User: The target is the lipid/polyisoprenoid-binding YceI-like domain-containing protein.

Target sequence: MKSRFQILITGLAVFFFLGNAKPTFFPEDTTVVINKIKIEITGVSTVGKYNCSNTFSTKDTVYVNSVKKNTFNTEIKMSNFDCGNKIMTKDLQGTVKVKQFPNSTVSITDIKPCGKNYKCRLNFYITDKTLKYKDFILYNTDDKIQGTLSLKFSDIELEPPVKMAGLIKVKDDIVINFSLYKD

Starting binder: NIIEEGTAMLAQQRDMALQVHIEENGADTPEQRAAVQATLARLNIAFEEDLQKFIEEDRAEQAAQQ

Here is the predicted structure of the unmutated complex.
Amino acid sequence: MKSRFQILITGLAVFFFLGNAKPTFFPEDTTVVINKIKIEITGVSTVGKYNCSNTFSTKDTVYVNSVKKNTFNTEIKMSNFDCGNKIMTKDLQGTVKVKQFPNSTVSITDIKPCGKNYKCRLNFYITDKTLKYKDFILYNTDDKIQGTLSLKFSDIELEPPVKMAGLIKVKDDIVINFSLYKD
Amino acid sequence: NIIEEGTAMLAQQRDMALQVHIEENGADTPEQRAAVQATLARLNIAFEEDLQKFIEEDRAEQAAQQ
């Protein structure tokens, strides 16, 4: 009785602990509150690199491993890009057709952990075009979540400006960085 | 002033474009110097056209804000 009873009680306690301590294989929703978004367009012209930025405050939430809230959207007012001078800013606005297409959208879907970073599906809506990226990496740091897009103006049927009698040309390749700043 | 800033920015673009021409084509021979002067003449025309466009756009923006 005593040795078998102790084994039974010990066995039941172990089984009870395993039952009660059953690991949660359901990932808890991880949330990141975003208080600021910055989009940067970087490119190269005949006379050097240029950087145009668009920064705005928000209060929105990124949900990781969420089935229910699987999509994060941010709308970008294209007229808010600032290239550091008025001439270049107006050139950008003309190039991306701000008057016809005043807004762009970044849509990030099915955000999952990928090491310290995240992996997702990204749709970029610009003008009347949609760029789609599978297995897109979002880089996670202490203060922000960041993504990088490389594209060509010609891929979205836009023409980079040519200025100063053709001596200033903007290269077709651009890099778009977006940063979601954590609250 | 917005017009003064735009003028300075366009003048800088013209001067940088001329510098790029000189770096690519040289300015040491009489033929090269003549090409530099011809390029500067074209750049000055482009500068005036871009400046006039900028002034017209600024005036239209100010009129819309009345």
């Amino acid at each position: 009785m005593k040795s078998r009873f102790q084994i039974l009680i010990t066995g039941l306690a172990v089984f009870f602990f395993l039952g009660n301590a059953k690991p949660t294989f359901f990932p808890e929703d991880t949330t990141v509150v975003i208080n600021k978004i910055k989009i940067e367009i970087t490119g190269v012209s005949t006379v050097g690199k240029y950087n145009c930025s668009n920064t705005f405050s928000t209060k929105d939430t990124v949900y990781v491993n969420s089935v229910k809230k699987n999509t994060f959207n941010t709308e970008i007012k294209m007229s808010n890009f600032d290239c550091g001078n008025k001439i270049m800013t107006k050139d950008l606005q003309g190039t991306v057709k701000v008057k016809q297409f005043p807004n762009s959208t970044v849509s990030i879907t099915d955000i999952k952990p990928c090491g310290k970073n995240y992996k997702c599906r990204l749709n970029f809506y610009i003008t009347d075009k949609t760029l789609k990226y599978k297995d897109f990496i979002l880089y996670n740091t202490d203060d922000k979540i960041q993504g990088t897009l490389s594209l060509k103006f010609s891929d979205i049927e836009l023409e980079p400006p040519v200025k100063m009698a053709g001596l200033i040309k903007v290269k077709d390749d651009i890099v778009i960085n977006f940063s979601l700043y954590k609250d | 002033n917005i017009i003064e800033e735009g003028t300075a920015m366009l003048a800088q673009q013209r001067d940088m474009a001329l510098q790029v021409h000189i770096e690519e084509n040289g300015a040491d021979t009489p033929e090269q110097r003549a090409a530099v002067q011809a390029t500067l003449a074209r750049l000055n025309i482009a500068f005036e056209e871009d400046l006039q466009k900028f002034i017209e756009e600024d005036r239209a923006e100010q009129a819309a804000q009345q």

Every structure and binding outcome here is computed, and none comes from measurement. What does M16I+V20Y do to the binder in the first round?

Expert: The pair is predicted to impair binding. In the binder's first helix, M16 rests against target V47 and V20 against target T46, both loop residues. The variant cannot be placed reliably on the target. Branched isoleucine or bulky tyrosine may fit this loop poorly, but their effects cannot be separated. The starting binder remains the parent sequence.

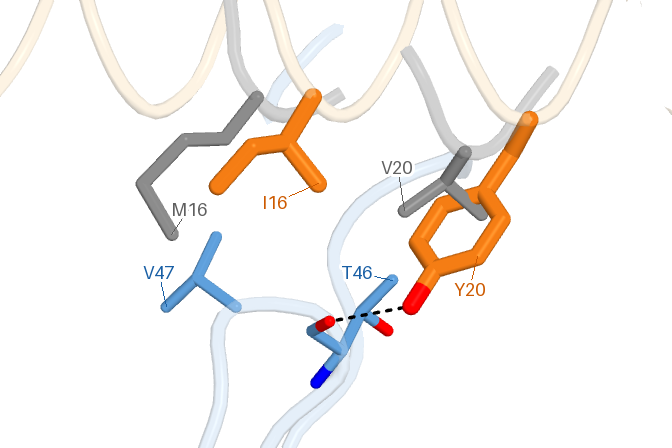
M16I+V20Y beside target T46 and V47, with old side chains in gray, new ones in orange and target residues in blue. Here and below, any dashes link polar atoms that lie close in one sampled model; the text counts only contacts that most of the models share.

User: What about G6E+D58E?

Expert: Predicted affinity falls. G6, in the first helix, only grazes target I87, while D58, in the second, has no consistent partner. No dependable bound arrangement emerges for the variant. Glutamate may need more room than position 6 offers, though neither change is isolated here. The pair is set aside.

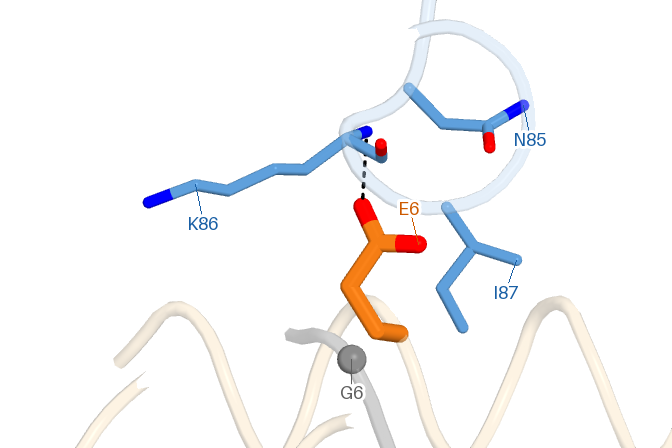
G6E near target N85, K86 and I87.

User: How does M9H fare?

Expert: It is predicted to improve binding and enters the parent sequence. Methionine in the first helix lies against target N85 and I87. Histidine keeps both contacts, reaches target M88 and hydrogen-bonds to N85, so a ring that combines packing with polar bonding seems to suit this spot. Elsewhere, binder R42 meets target L167, binder F47 meets target M164, and binder D50 hydrogen-bonds to the M164 backbone, while binder Q13 loses touch with M164.

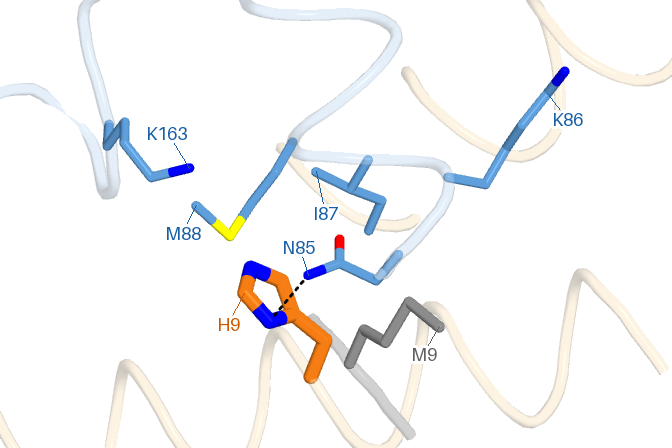
M9H among target N85, K86, I87, M88 and K163.

User: And I2V+D58E?

Expert: This round brings a predicted gain, and both changes carry forward. Shortening I2 to valine near the start of the first helix leaves little of its contact with target K86. E58, one carbon longer than aspartate, now lies along K86 and forms salt bridges with it and target K90. Binder E57 also pairs with K90. Better reach toward these lysines is a plausible explanation, although V2 may contribute.

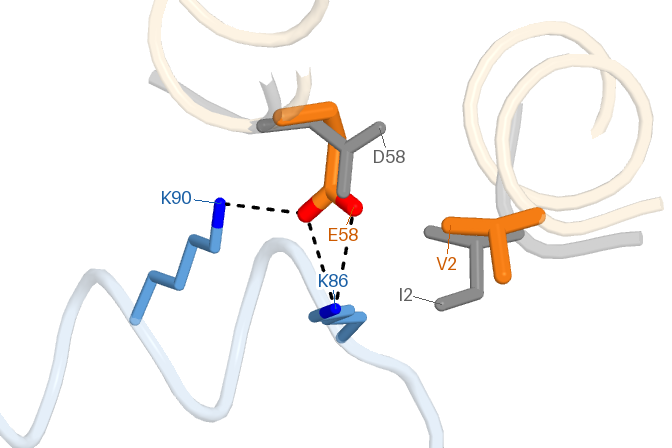
I2V+D58E with target K86 and K90.

User: What happens with A46M?

Expert: Predicted affinity is essentially unchanged, so the parent sequence keeps alanine. A46, in the second helix, touches target M164, and methionine extends to target A165 too. Other contacts are traded: binder A17 gains target M164 and L167, for example, while binder L10 loses M164 and binder R42 loses L167. The gains and losses may simply cancel.

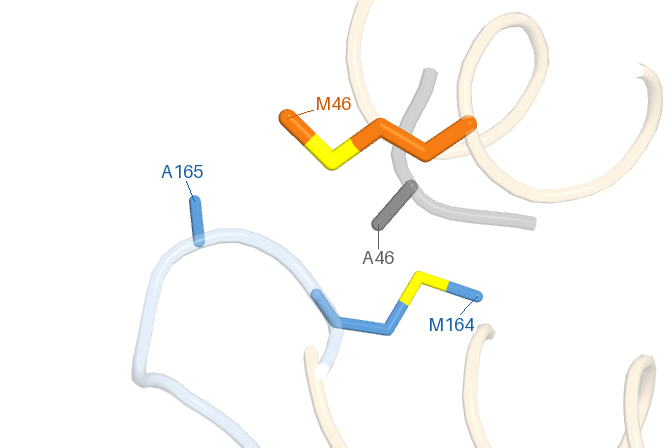
A46M next to target M164 and A165.

User: What is the effect of E57D?

Expert: It causes a large predicted loss and is dropped. E57, in the second helix, forms a salt bridge with target K90, whereas aspartate hardly reaches that lysine. The charge is the same, which suggests that side-chain length matters. Aspartate's lower preference for helices could also play a part.

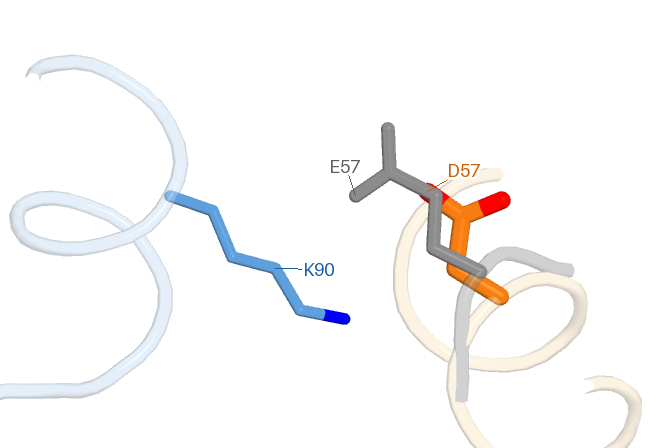
E57D alongside target K90.

User: How about L10E?

Expert: The variant is predicted to bind far worse, so leucine stays. From the first helix, L10 contacts target I87 and M164, linking two hydrophobic parts of the site. With glutamate, no trustworthy complex is modelled. The likely cost is placing a charge against nonpolar side chains that cannot compensate for lost water.

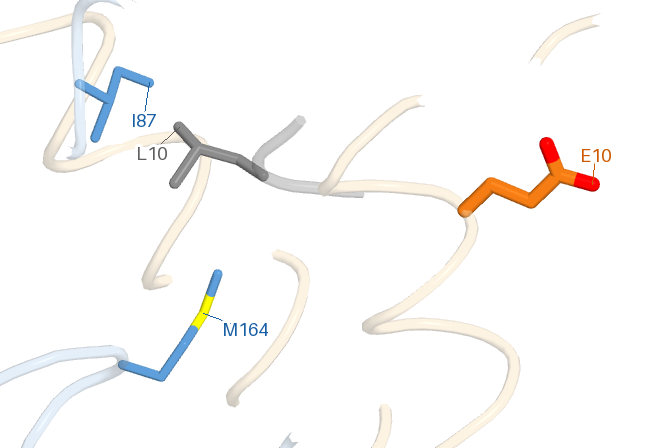
L10E laid onto the parent sequence's pose, with target I87 and M164.

User: What does E61N do?

Expert: It is computed to be strongly unfavorable and is not kept. E61, late in the second helix, makes salt bridges to target K86 and K90. The variant's position on the target is uncertain, but asparagine is shorter and neutral, so losing those charge pairs is a reasonable explanation.

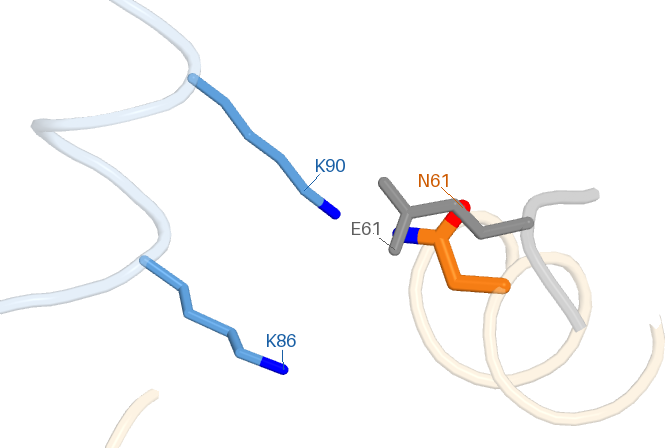
E61N with target K86 and K90.

User: And D50L?

Expert: Predicted affinity drops, and aspartate is retained. D50, in the second helix, hydrogen-bonds to the backbone of target M164. Leucine leans against target K163 and M164, but its side chain cannot make that bond. Binder R14 and L43 gain contact with M164 as binder F47 loses it, and binder R42 shifts from target L167 to the backbone of target A165. The new contacts apparently fail to replace the old ones.

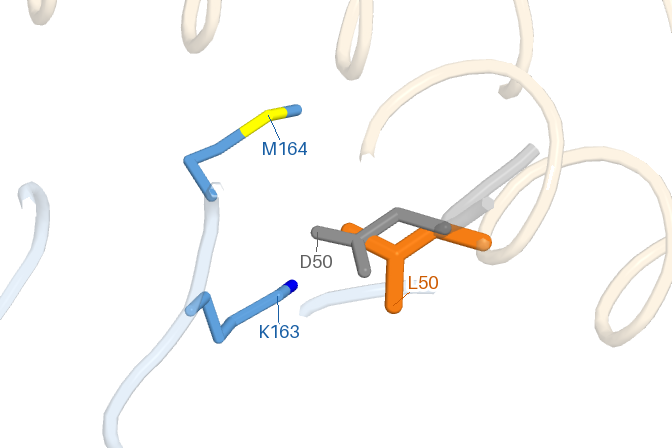
D50L beside target K163 and M164.

User: What comes of G6L?

Expert: It is predicted to impair binding severely, so glycine remains. G6 sits just within reach of target I87, and the leucine variant has no reliable placement. Although leucine could suit a hydrophobic neighbor, the first helix may pass too close to the target to accommodate it.

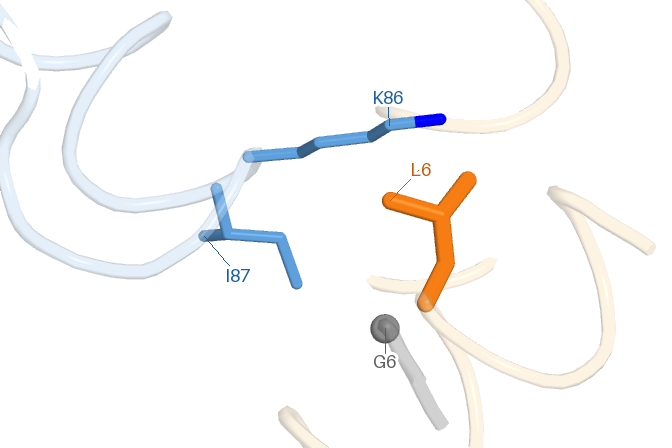
G6L near target K86 and I87.

User: How does Q13E+E61M compare with the parent sequence?

Expert: It is predicted to bind much worse, and neither change is adopted. Q13, in the first helix, rests on target I168, and E61 pairs with target K86 and K90. The variant yields no convincing complex. Removing the charge at 61 echoes E61N, but adding one beside hydrophobic I168 could hurt as well.

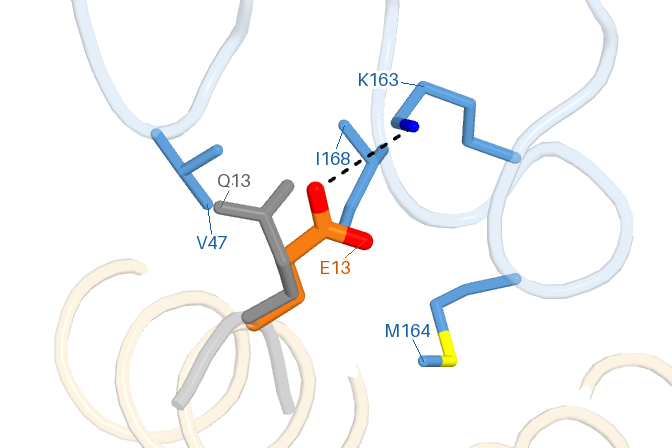
Q13E among target V47, K163, M164 and I168.

User: What about L10M+L43D?

Expert: Predicted affinity falls sharply, leaving the parent sequence as it is. L10 contacts target I87 and M164, and L43, in the second helix, contacts target L167. The new contacts cannot be modelled with confidence. Aspartate against a hydrophobic loop is the more obvious mismatch, but methionine at 10 may share the blame.

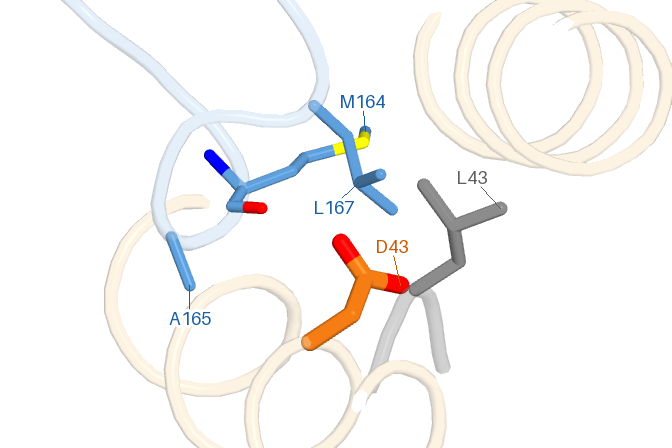
L43D with target M164, A165 and L167.

User: What does the round with I3L show?

Expert: The change is computed to be unfavorable, so isoleucine stays. Neither side chain, early in the first helix, holds a lasting contact with the target. Binder L43 gains target M164 and binder V20 loses target T46, but the contacts do not clearly explain the result.

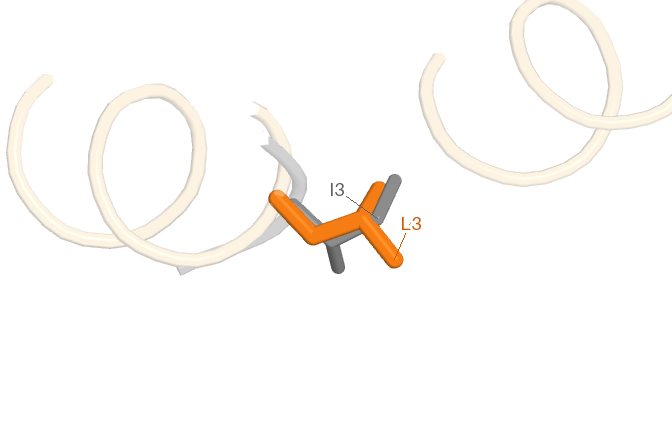
I3L, with no target residue close enough to be drawn.

User: And G6Q?

Expert: The result is a large predicted loss, and the change is discarded. Where glycine only brushes target I87, glutamine presses against target K86 and I87 and hydrogen-bonds to target N85 and the I87 backbone. More contacts need not mean a better fit. Together with G6L and the pair containing G6E, this suggests that a sizable side chain here disturbs how the helix sits.

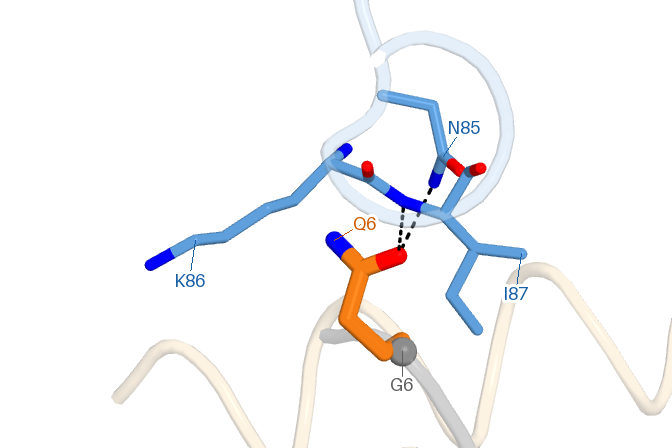
G6Q beside target N85, K86 and I87.

User: How does R42N+D50L turn out?

Expert: The pair is predicted to impair binding greatly and is left out. In the second helix, R42 lies against target L167, while the shorter asparagine only skims target A165. L50 again exchanges the hydrogen bond to target M164 for packing against it and target K163. Since D50L alone gives a smaller predicted loss, arginine's reach probably matters, at least in that background.

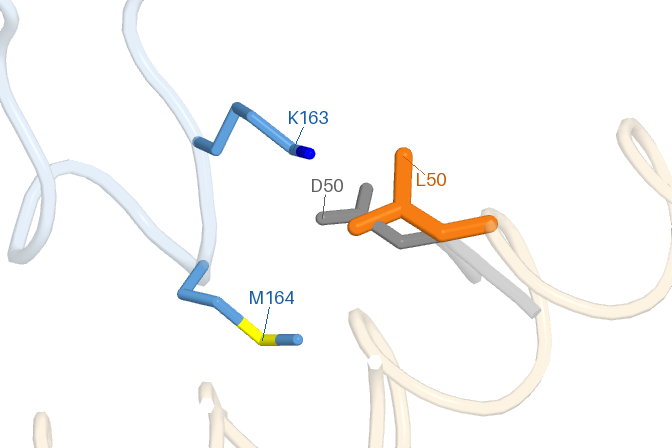
D50L, from R42N+D50L, with target K163 and M164.

User: What happens with A46G?

Expert: Predicted affinity rises sharply, and the variant becomes the parent sequence. Alanine sits against target M164, whereas glycine makes only glancing contact with it and target A165. Binder R14 and L43 now reach M164, and binder R42 hydrogen-bonds to the A165 backbone. Binder V20 loses target T46, and binder E57 loses its salt bridge to target K90. Glycine may let the loop settle against its neighbors. Size alone is not the explanation, however, since the larger methionine is about neutral, perhaps because its own packing compensates.

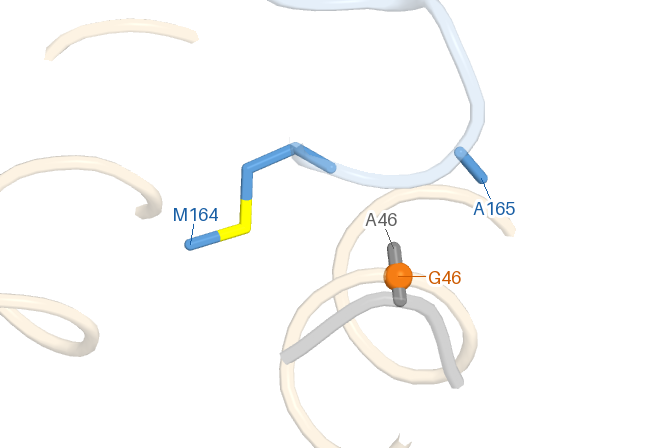
A46G next to target M164 and A165.

User: Which design ranks highest overall, and what does this target want from a binder?

Expert: The top design carries I2V+M9H+A46G+D58E and is predicted to bind far better than the start, with a confidently modelled interface.

Final sequence: NVIEEGTAHLAQQRDMALQVHIEENGADTPEQRAAVQATLARLNIGFEEDLQKFIEEERAEQAAQQ

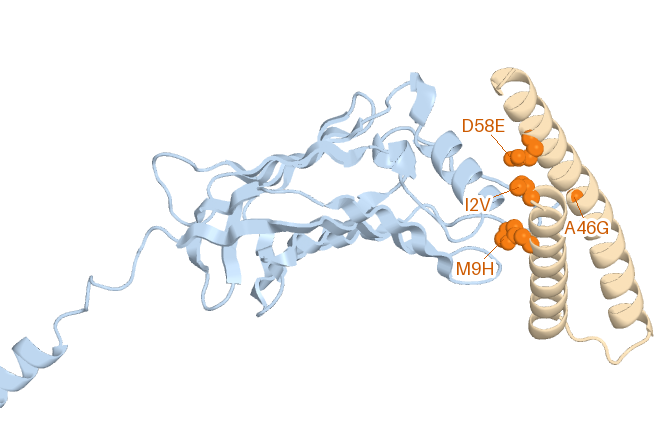
The whole final complex, with the target in pale blue, the binder in pale orange and the side chains that differ from the start as orange spheres.

The predictions favor a hydrophobic center, with binder L10, L43 and F47 around target M164, L10 and binder F54 on target I87, and L43 on target L167. Binder M16 and A17 extend this surface to target V47 and I168. The roles of A17, F47 and F54 rest on modelled contacts alone.

Around that center, they favor side chains that both pack and hydrogen-bond: binder H9 at target N85, and binder R42 and D50 at the backbone of target A165 and M164. Target K86 and K90 are best matched by glutamates at binder positions 58 and 61. Glutamate also outranks aspartate at 57, although its salt bridge is absent from the final model.

Glycine is preferred at binder positions 6 and 46. The predictions argue against bulk at 6, charge in the hydrophobic center, leucine at 50, and shortening or neutralizing the glutamates near the target's lysines.